Mutating a minibinder against a cell wall-associated hydrolase

A tyrosine on a loop, in a short Asp-Ile-Gly-Tyr-Pro stretch, was the landmark of this site. The target was a cell wall-associated hydrolase from Gammaproteobacteria, possibly a single domain of it, and the binder was a helical protein of 74 residues. All structures and outcomes here came from a computational model and remain unverified predictions.

Target sequence: MQAVGMVVMEKTFKIPKPFIHVKYNPQRIPGVENQVNLNLGANCQVYAYELLRYFGKNPPMYRSSELWRDSQYTAKTKNYKILDLMLYNKTPQSYGAHVGIYVGNGNVLHLSSDIGYPVIQKHEELILQEKYSCFIGAKRVIS

Starting binder: QTEAERYAERYAQYIHAINLLKKDKEKAKEYAEEAIKSLKKSGEPDAKSAMQIYAGVYGRVMGEEARKKVYEEI

The two are predicted to dock like this:
């Protein structure tokens, strides 16, 4: 039995090149611009939606409460898959929720306002942070 | 060490770095540099993601171009 050689290393999601060096910019919010230029920065939601578009999905440019309430273009899920939108807030309310992208193995890619750049953190690490302690839920693009 | 204990340690280290960014940027830079060195030696499965966080902390002090350089060395 090959105990040592059979340890499966957890794969790290590879952030696509256009998404590695995006700076957090609180002024770059959904719906302000017709075309997003990531070189000018983004907030967490614009970052998440542009990443989904890079992978061929086209969610509307919703603010967090609209995203959570939507049932036309997105569906709630508790069975997370890569590219699901993950919503966090300090309270159970969806208004003002932080948005990240599930990237597998319990990992969430998000443009962190604290760090100012994209990071991958475990879901379990995010919910330890006060501002993300209430996991609202996950939304999957269905169209 | 359990997975839950490991996450708690990573959270404590992360919060320390965030607090340093608010209080003493030179110490935040030094902490990020030391964290990256330690993570490179660790061989842990999450080391790269953790190093990328501290590249970001470094960038908050030293700027976007400095972050890019550190990130590419990870």
């Amino acid at each position: 039995m090959q105990a040592v050689g059979m340890v499966v290393m957890e794969k790290t999601f590879k952030i696509p090149k256009p998404f590695i060096h995006v700076k957090y910019n609180p002024q770059r919010i959904p719906g302000v611009e017709n075309q997003v230029n990531l070189n000018l920065g983004a907030n967490c939601q614009v970052y998440a939606y542009e990443l989904l578009r890079y992978f061929g999905k086209n969610p509307p440019m919703y603010r967090s409460s609209e995203l959570w309430r939507d049932s036309q273009y997105t569906a709630k899920t508790k069975n997370y898959k890569i590219l699901d939108l993950m919503l966090y807030n300090k309270t159970p309310q969806s208004y003002g929720a932080h948005v990240g992208i599930y990237v597998g193995n319990g990992n969430v890619l998000h443009l962190s306002s604290d760090i100012g750049y994209p990071v991958i953190q475990k879901h379990e690490e995010l919910i330890l942070q006060e501002k993300y302690s209430c996991f609202i839920g996950a939304k999957r693009v269905i169209s | 060490q359990t997975e839950a204990e490991r996450y708690a340690e990573r959270y404590a280290q992360y919060i320390h770095a965030i607090n340093l960014l608010k209080k003493d940027k030179e110490k935040a830079k030094e902490y990020a540099e030391e964290a990256i060195k330690s993570l490179k030696k660790s061989g842990e499965p999450d080391a790269k993601s953790a190093m990328q966080i501290y590249a970001g902390v470094y960038g908050r002090v030293m700027g976007e171009e400095a972050r890019k350089k550190v990130y590419e060395e990870i």

The binder's first helix lay against target residues Lys122 to Gln129 and reached Asp114 and Ile115. Its third helix crossed the loop holding those last two and the strand from Val119 to Gln121, while its fourth met Tyr117, Ile20, His21 and Lys23. Each candidate carried one mutation and was compared with the parent, the best design up to that point.

Candidate 1. Arg60Tyr changed a third-helix arginine that hydrogen-bonded to the backbone of target Asp114 and rested against Ile115. Against the parent, it was predicted to leave a much poorer binder. The model could no longer place the binder reliably. A rigid ring probably could not reproduce the reach and hydrogen bonding of arginine, and the starting design remained the parent.

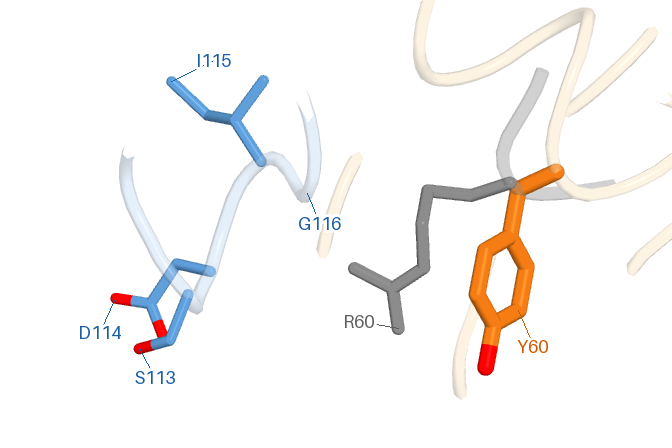
Arg60Tyr beside target Ser113 to Gly116, with the old side chain in gray, the new one in orange and target residues in blue. Dashes in these pictures mark polar contacts in a single prediction; the text goes by what most predictions agree on, which may be fewer bonds.

Candidate 2. Arg67Gln altered a fourth-helix residue that hydrogen-bonded to target His21 and the backbone of Ile20 while lying against Tyr117. Applied to the parent, it strongly disfavored binding in the model and was dropped. No dependable arrangement of the complex emerged. Glutamine can donate hydrogen bonds, but it is shorter and uncharged, and likely could not span these two parts of the target.

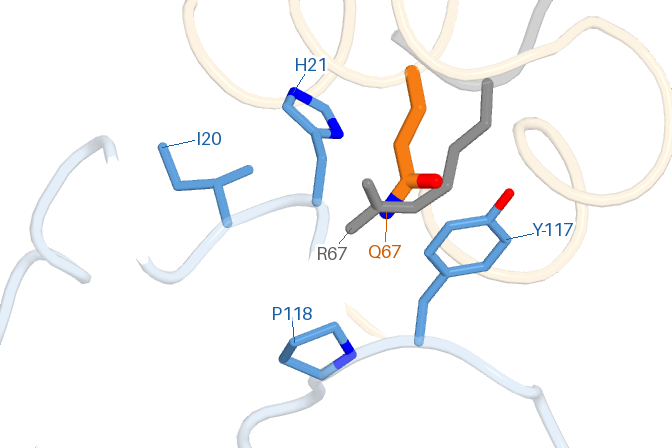
Arg67Gln with target Ile20, His21, Tyr117 and Pro118.

Candidate 3. Lys68Gln replaced the next residue along, which leaned on target His21. It appeared in the prediction to impair binding, and lysine was kept. Glutamine still touched His21, so the contacts did not explain the difference.

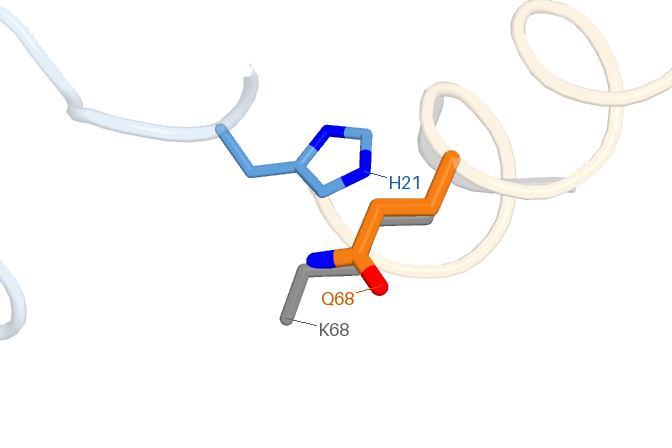
Lys68Gln next to target His21.

Candidate 4. Tyr11Glu changed a first-helix tyrosine that lay against target Leu128 and Gln129 and hydrogen-bonded to the Leu128 backbone. The modelled variant looked like a far worse binder than the parent and was set aside. Its position on the target became uncertain. Glutamate offered neither a broad ring nor a hydroxyl donor, and its charge may have been unwelcome near target Glu125.

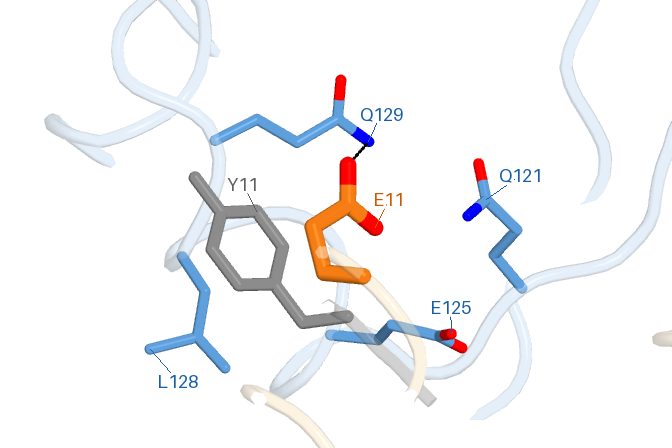
Tyr11Glu with target Gln121, Glu125, Leu128 and Gln129.

Candidate 5. Ile53Arg mutated a third-helix residue nestled among target Ile115, Val119 and Gln121. Taken on its own, it was predicted to disfavor binding heavily, so isoleucine stayed. The model found no convincing complex. This largely nonpolar spot probably suited a compact hydrocarbon side chain and had little room for a long, charged one.

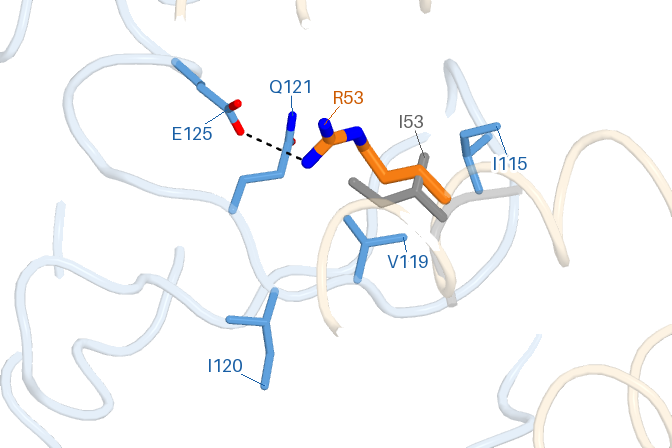
Ile53Arg among target Ile115, Val119, Ile120, Gln121 and Glu125.

Candidate 6. Arg10Glu reversed the charge of a first-helix residue that formed a salt bridge with target Glu125. The change was predicted to leave a much poorer binder than the parent and was discarded. The binder had no well-defined placement. The simplest reading was that an attraction had been lost, with repulsion between two carboxylates possibly adding to the cost.

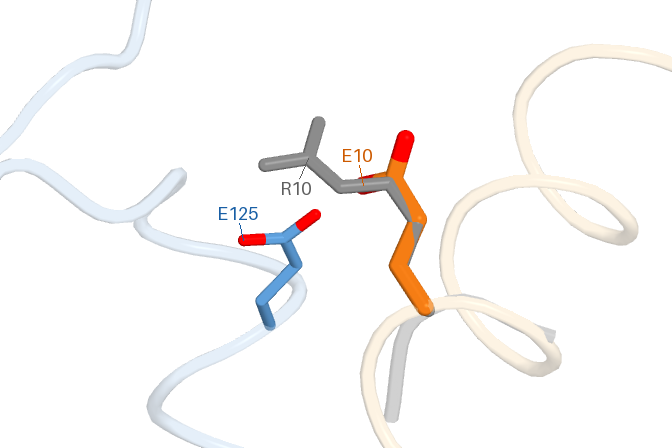
Arg10Glu near target Glu125, with the variant laid onto the parent's pose.

Candidate 7. Arg60Glu returned to the binder arginine that contacted target Ile115 and the Asp114 backbone. Applied to the parent, it sharply disfavored computed binding and was not retained. Again the model could not settle on a complex. Glutamate cannot donate a hydrogen bond to a backbone carbonyl, and it brought negative charge toward an aspartate. Together with the tyrosine result, this suggested a need for a long, positively charged donor.

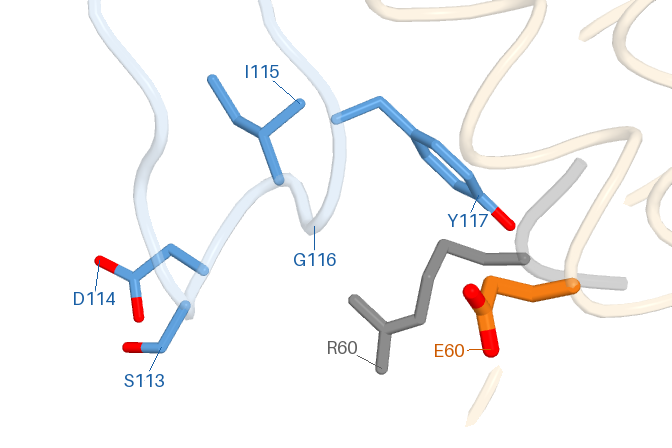
Arg60Glu alongside target Ser113 to Tyr117.

Candidate 8. Gly56Leu added a side chain where the third helix only grazed target Ile115 and Tyr117. In the model it appeared to impair binding severely, and the parent stood. No trustworthy binding geometry was found. The sparse contact probably did not mark a cavity: glycine may have let the helix approach the loop more closely than leucine could.

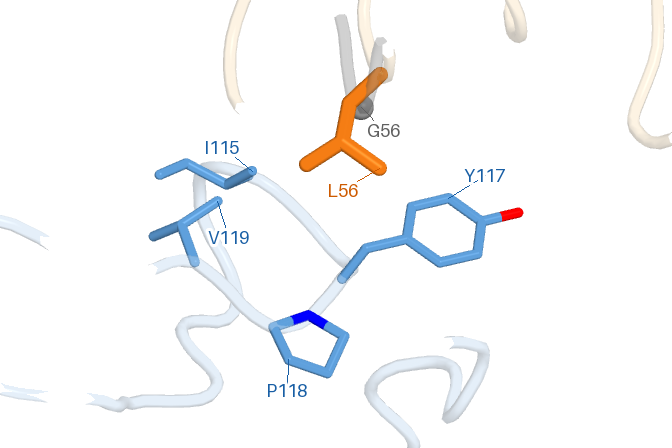
Gly56Leu facing target Ile115, Tyr117, Pro118 and Val119.

Candidate 9. Tyr71Ala removed a fourth-helix ring that rested on target Ile20 and His21. The variant looked like a much worse binder than the parent in the prediction and went no further. The model lost confidence in where the binder sat. A methyl group presumably left bare the surface that the ring had covered.

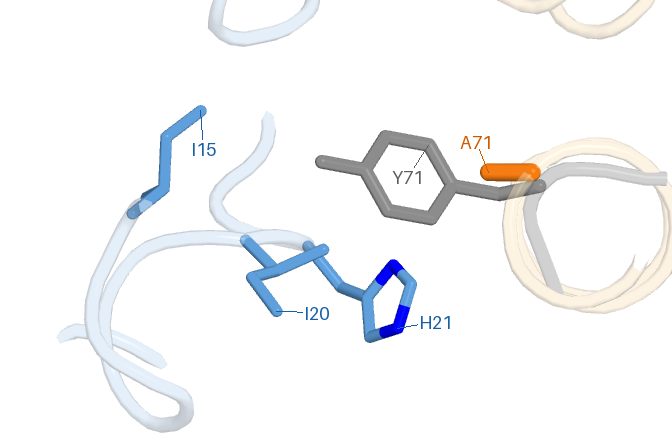
Tyr71Ala near target Ile15, Ile20 and His21, with the variant laid onto the parent's pose.

Candidate 10. Ile53Phe put an aromatic ring in place of the isoleucine that touched target Ile115, Val119 and Gln121. By itself, it appeared to disfavor modelled binding and was not adopted. Of those partners, phenylalanine kept only Ile115. Binder Tyr14 also lost Ile115, and binder Ile18 lost Asp114. The ring may have wedged the surfaces apart. Since arginine had fared worse still, both size and nonpolar character seemed to matter.

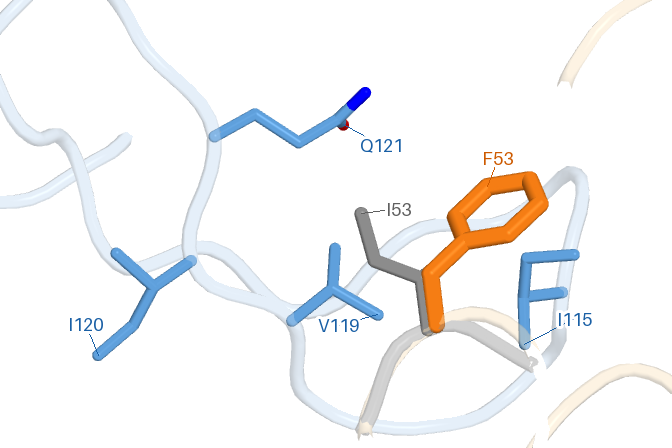
Ile53Phe with target Ile115, Val119, Ile120 and Gln121.

Candidate 11. Arg67Phe replaced the binder arginine that linked target Ile20 and His21 with Tyr117. Against the parent, it was predicted to give a far poorer binder, so arginine remained. The complex could not be modelled with confidence. Phenylalanine might stack with a tyrosine, but its side chain cannot form conventional hydrogen bonds. With neither a ring nor a shorter amide sufficient, the position seemed to require reach and hydrogen bonding together.

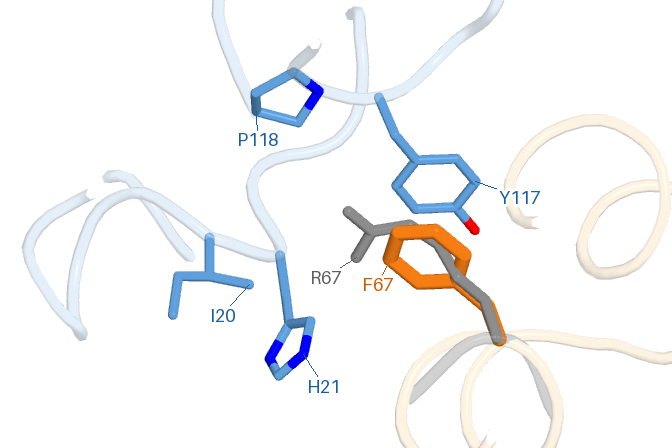
Arg67Phe with target Ile20, His21, Tyr117 and Pro118.

Candidate 12. Tyr71Trp enlarged the binder ring lying on target Ile20 and His21. Applied to the parent, it favored predicted binding, and this candidate became the new parent. Tryptophan kept both partners and also reached Ile15, although binder Ile53 lost touch with Ile115. Broader coverage of a hydrophobic patch was the likely benefit, consistent with the large penalty computed for alanine.

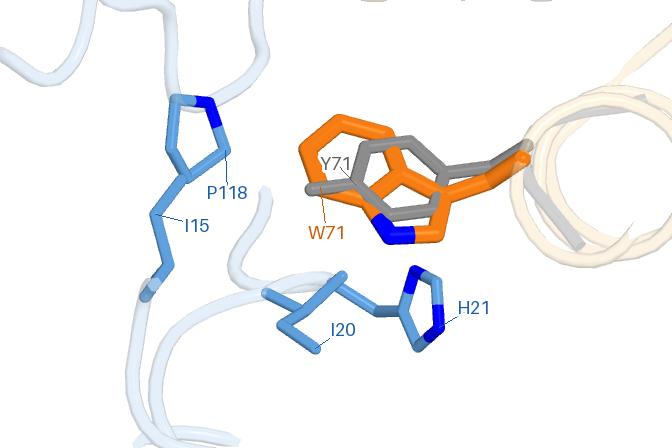
Tyr71Trp with target Ile15, Ile20, His21 and Pro118.

Candidate 13. Arg10Tyr changed the binder arginine that, in the Trp71 parent, both lay against target Glu125 and formed a salt bridge with it. It appeared to impair computed binding greatly and was dropped. No reliable placement remained. Because a neutral replacement was costly, as the acidic one had been, losing the positive charge was probably damaging even without added repulsion.

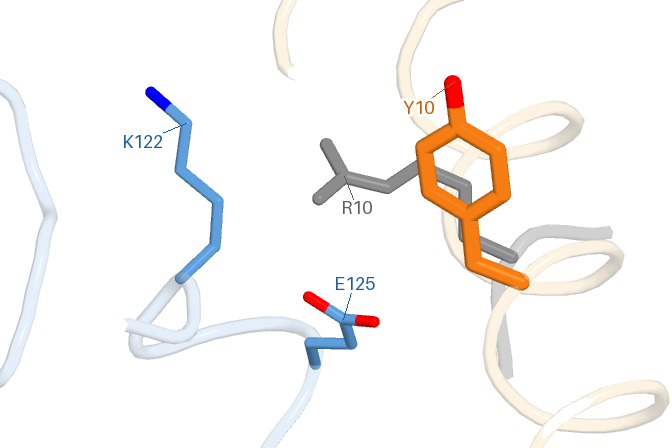
Arg10Tyr near target Lys122 and Glu125.

Candidate 14. Glu64Thr shortened a fourth-helix residue that touched target Lys23 and Tyr117. The modelled variant looked like a better binder than the parent and took its place, carrying Trp71 along. Threonine gave up Lys23 but stayed against Tyr117 and hydrogen-bonded to it through both backbone and side chain. Elsewhere, binder Ser49 gained a hydrogen bond to the Ile120 backbone, Ile53 regained Ile115, and Arg60 met Gly116. In the first helix, Tyr11 lost its contact and hydrogen bond with Leu128, and Arg10 kept only its salt bridge to Glu125. A small hydroxyl-bearing residue may have let the binder settle closer around Tyr117, at some cost to the first helix.

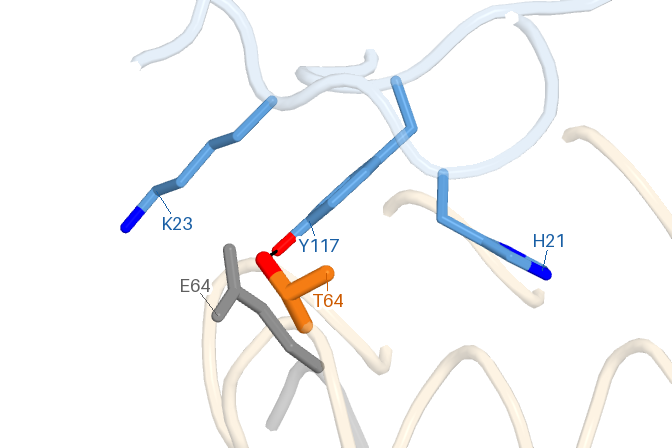
Glu64Thr with target His21, Lys23 and Tyr117.

Candidate 15. Ala8Lys lengthened a first-helix residue that scarcely reached target Leu128. Taken on its own, it appeared to favor binding in the model, and it joined Trp71 and Thr64 in the parent. Lysine now lay against Leu128. Its hydrocarbon stem probably covered part of the leucine that Tyr11 had vacated, with the charged tip free to stay in water. No new salt bridge was seen.

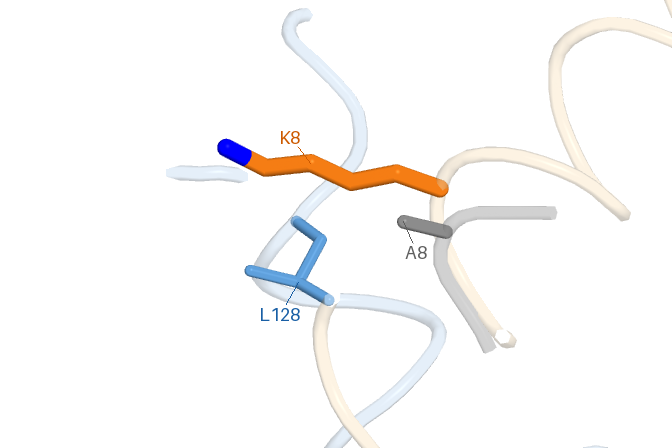
Ala8Lys beside target Leu128.

Candidate 16. Gly59Trp placed a large ring system on a third-helix residue whose backbone hydrogen-bonded to target Tyr117. It was predicted to leave a much poorer binder than the parent and was not kept. The model gave no credible docking arrangement. That backbone bond needed a close approach, which tryptophan likely obstructed.

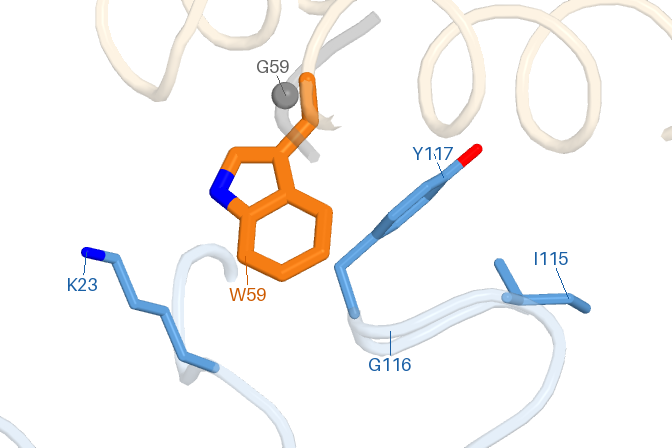
Gly59Trp with target Lys23, Ile115, Gly116 and Tyr117.

The best design overall was candidate 15, carrying Ala8Lys/Glu64Thr/Tyr71Trp. It was predicted to bind far better than the starting design, and its interface was modelled with confidence.

Final binder: QTEAERYKERYAQYIHAINLLKKDKEKAKEYAEEAIKSLKKSGEPDAKSAMQIYAGVYGRVMGTEARKKVWEEI

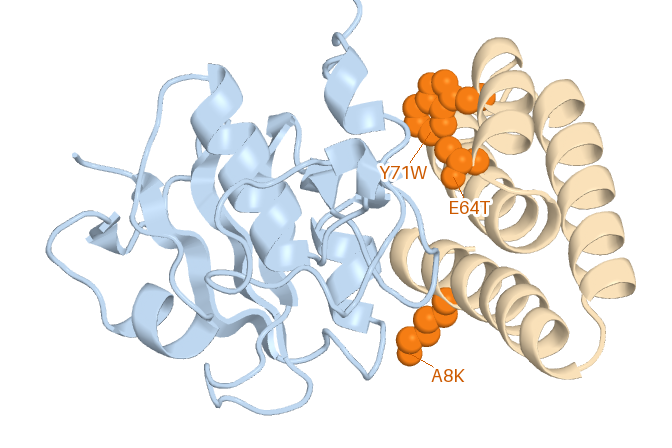
The whole final complex, with the target in pale blue, the binder in pale orange and the side chains that differ from the start as orange spheres.

The predictions favored a binder that fitted closely around target Tyr117, with a small hydrogen-bonding threonine at binder position 64 and glycines at 56 and 59. They favored arginine in three places: at 10 to pair with target Glu125, at 60 to reach the Asp114 backbone, and at 67 to join Ile20 and His21 with Tyr117 and Pro118. For the nonpolar surfaces, they preferred a compact isoleucine at 53 by target Ile115 and a broad tryptophan at 71 over Ile15, Ile20 and His21. Tyrosine at 11 by target Gln129, lysine at 8 by Leu128 and lysine at 68 by His21 each outperformed the one alternative examined. Binder Tyr7, Tyr14, Ile18, Ser49 and Gln52 also contacted the target but were never varied. The changes to avoid, as modelled, were replacing those arginines, putting acids at 10, 11 or 60, adding bulk at 53, 56 or 59, and stripping the ring from 71.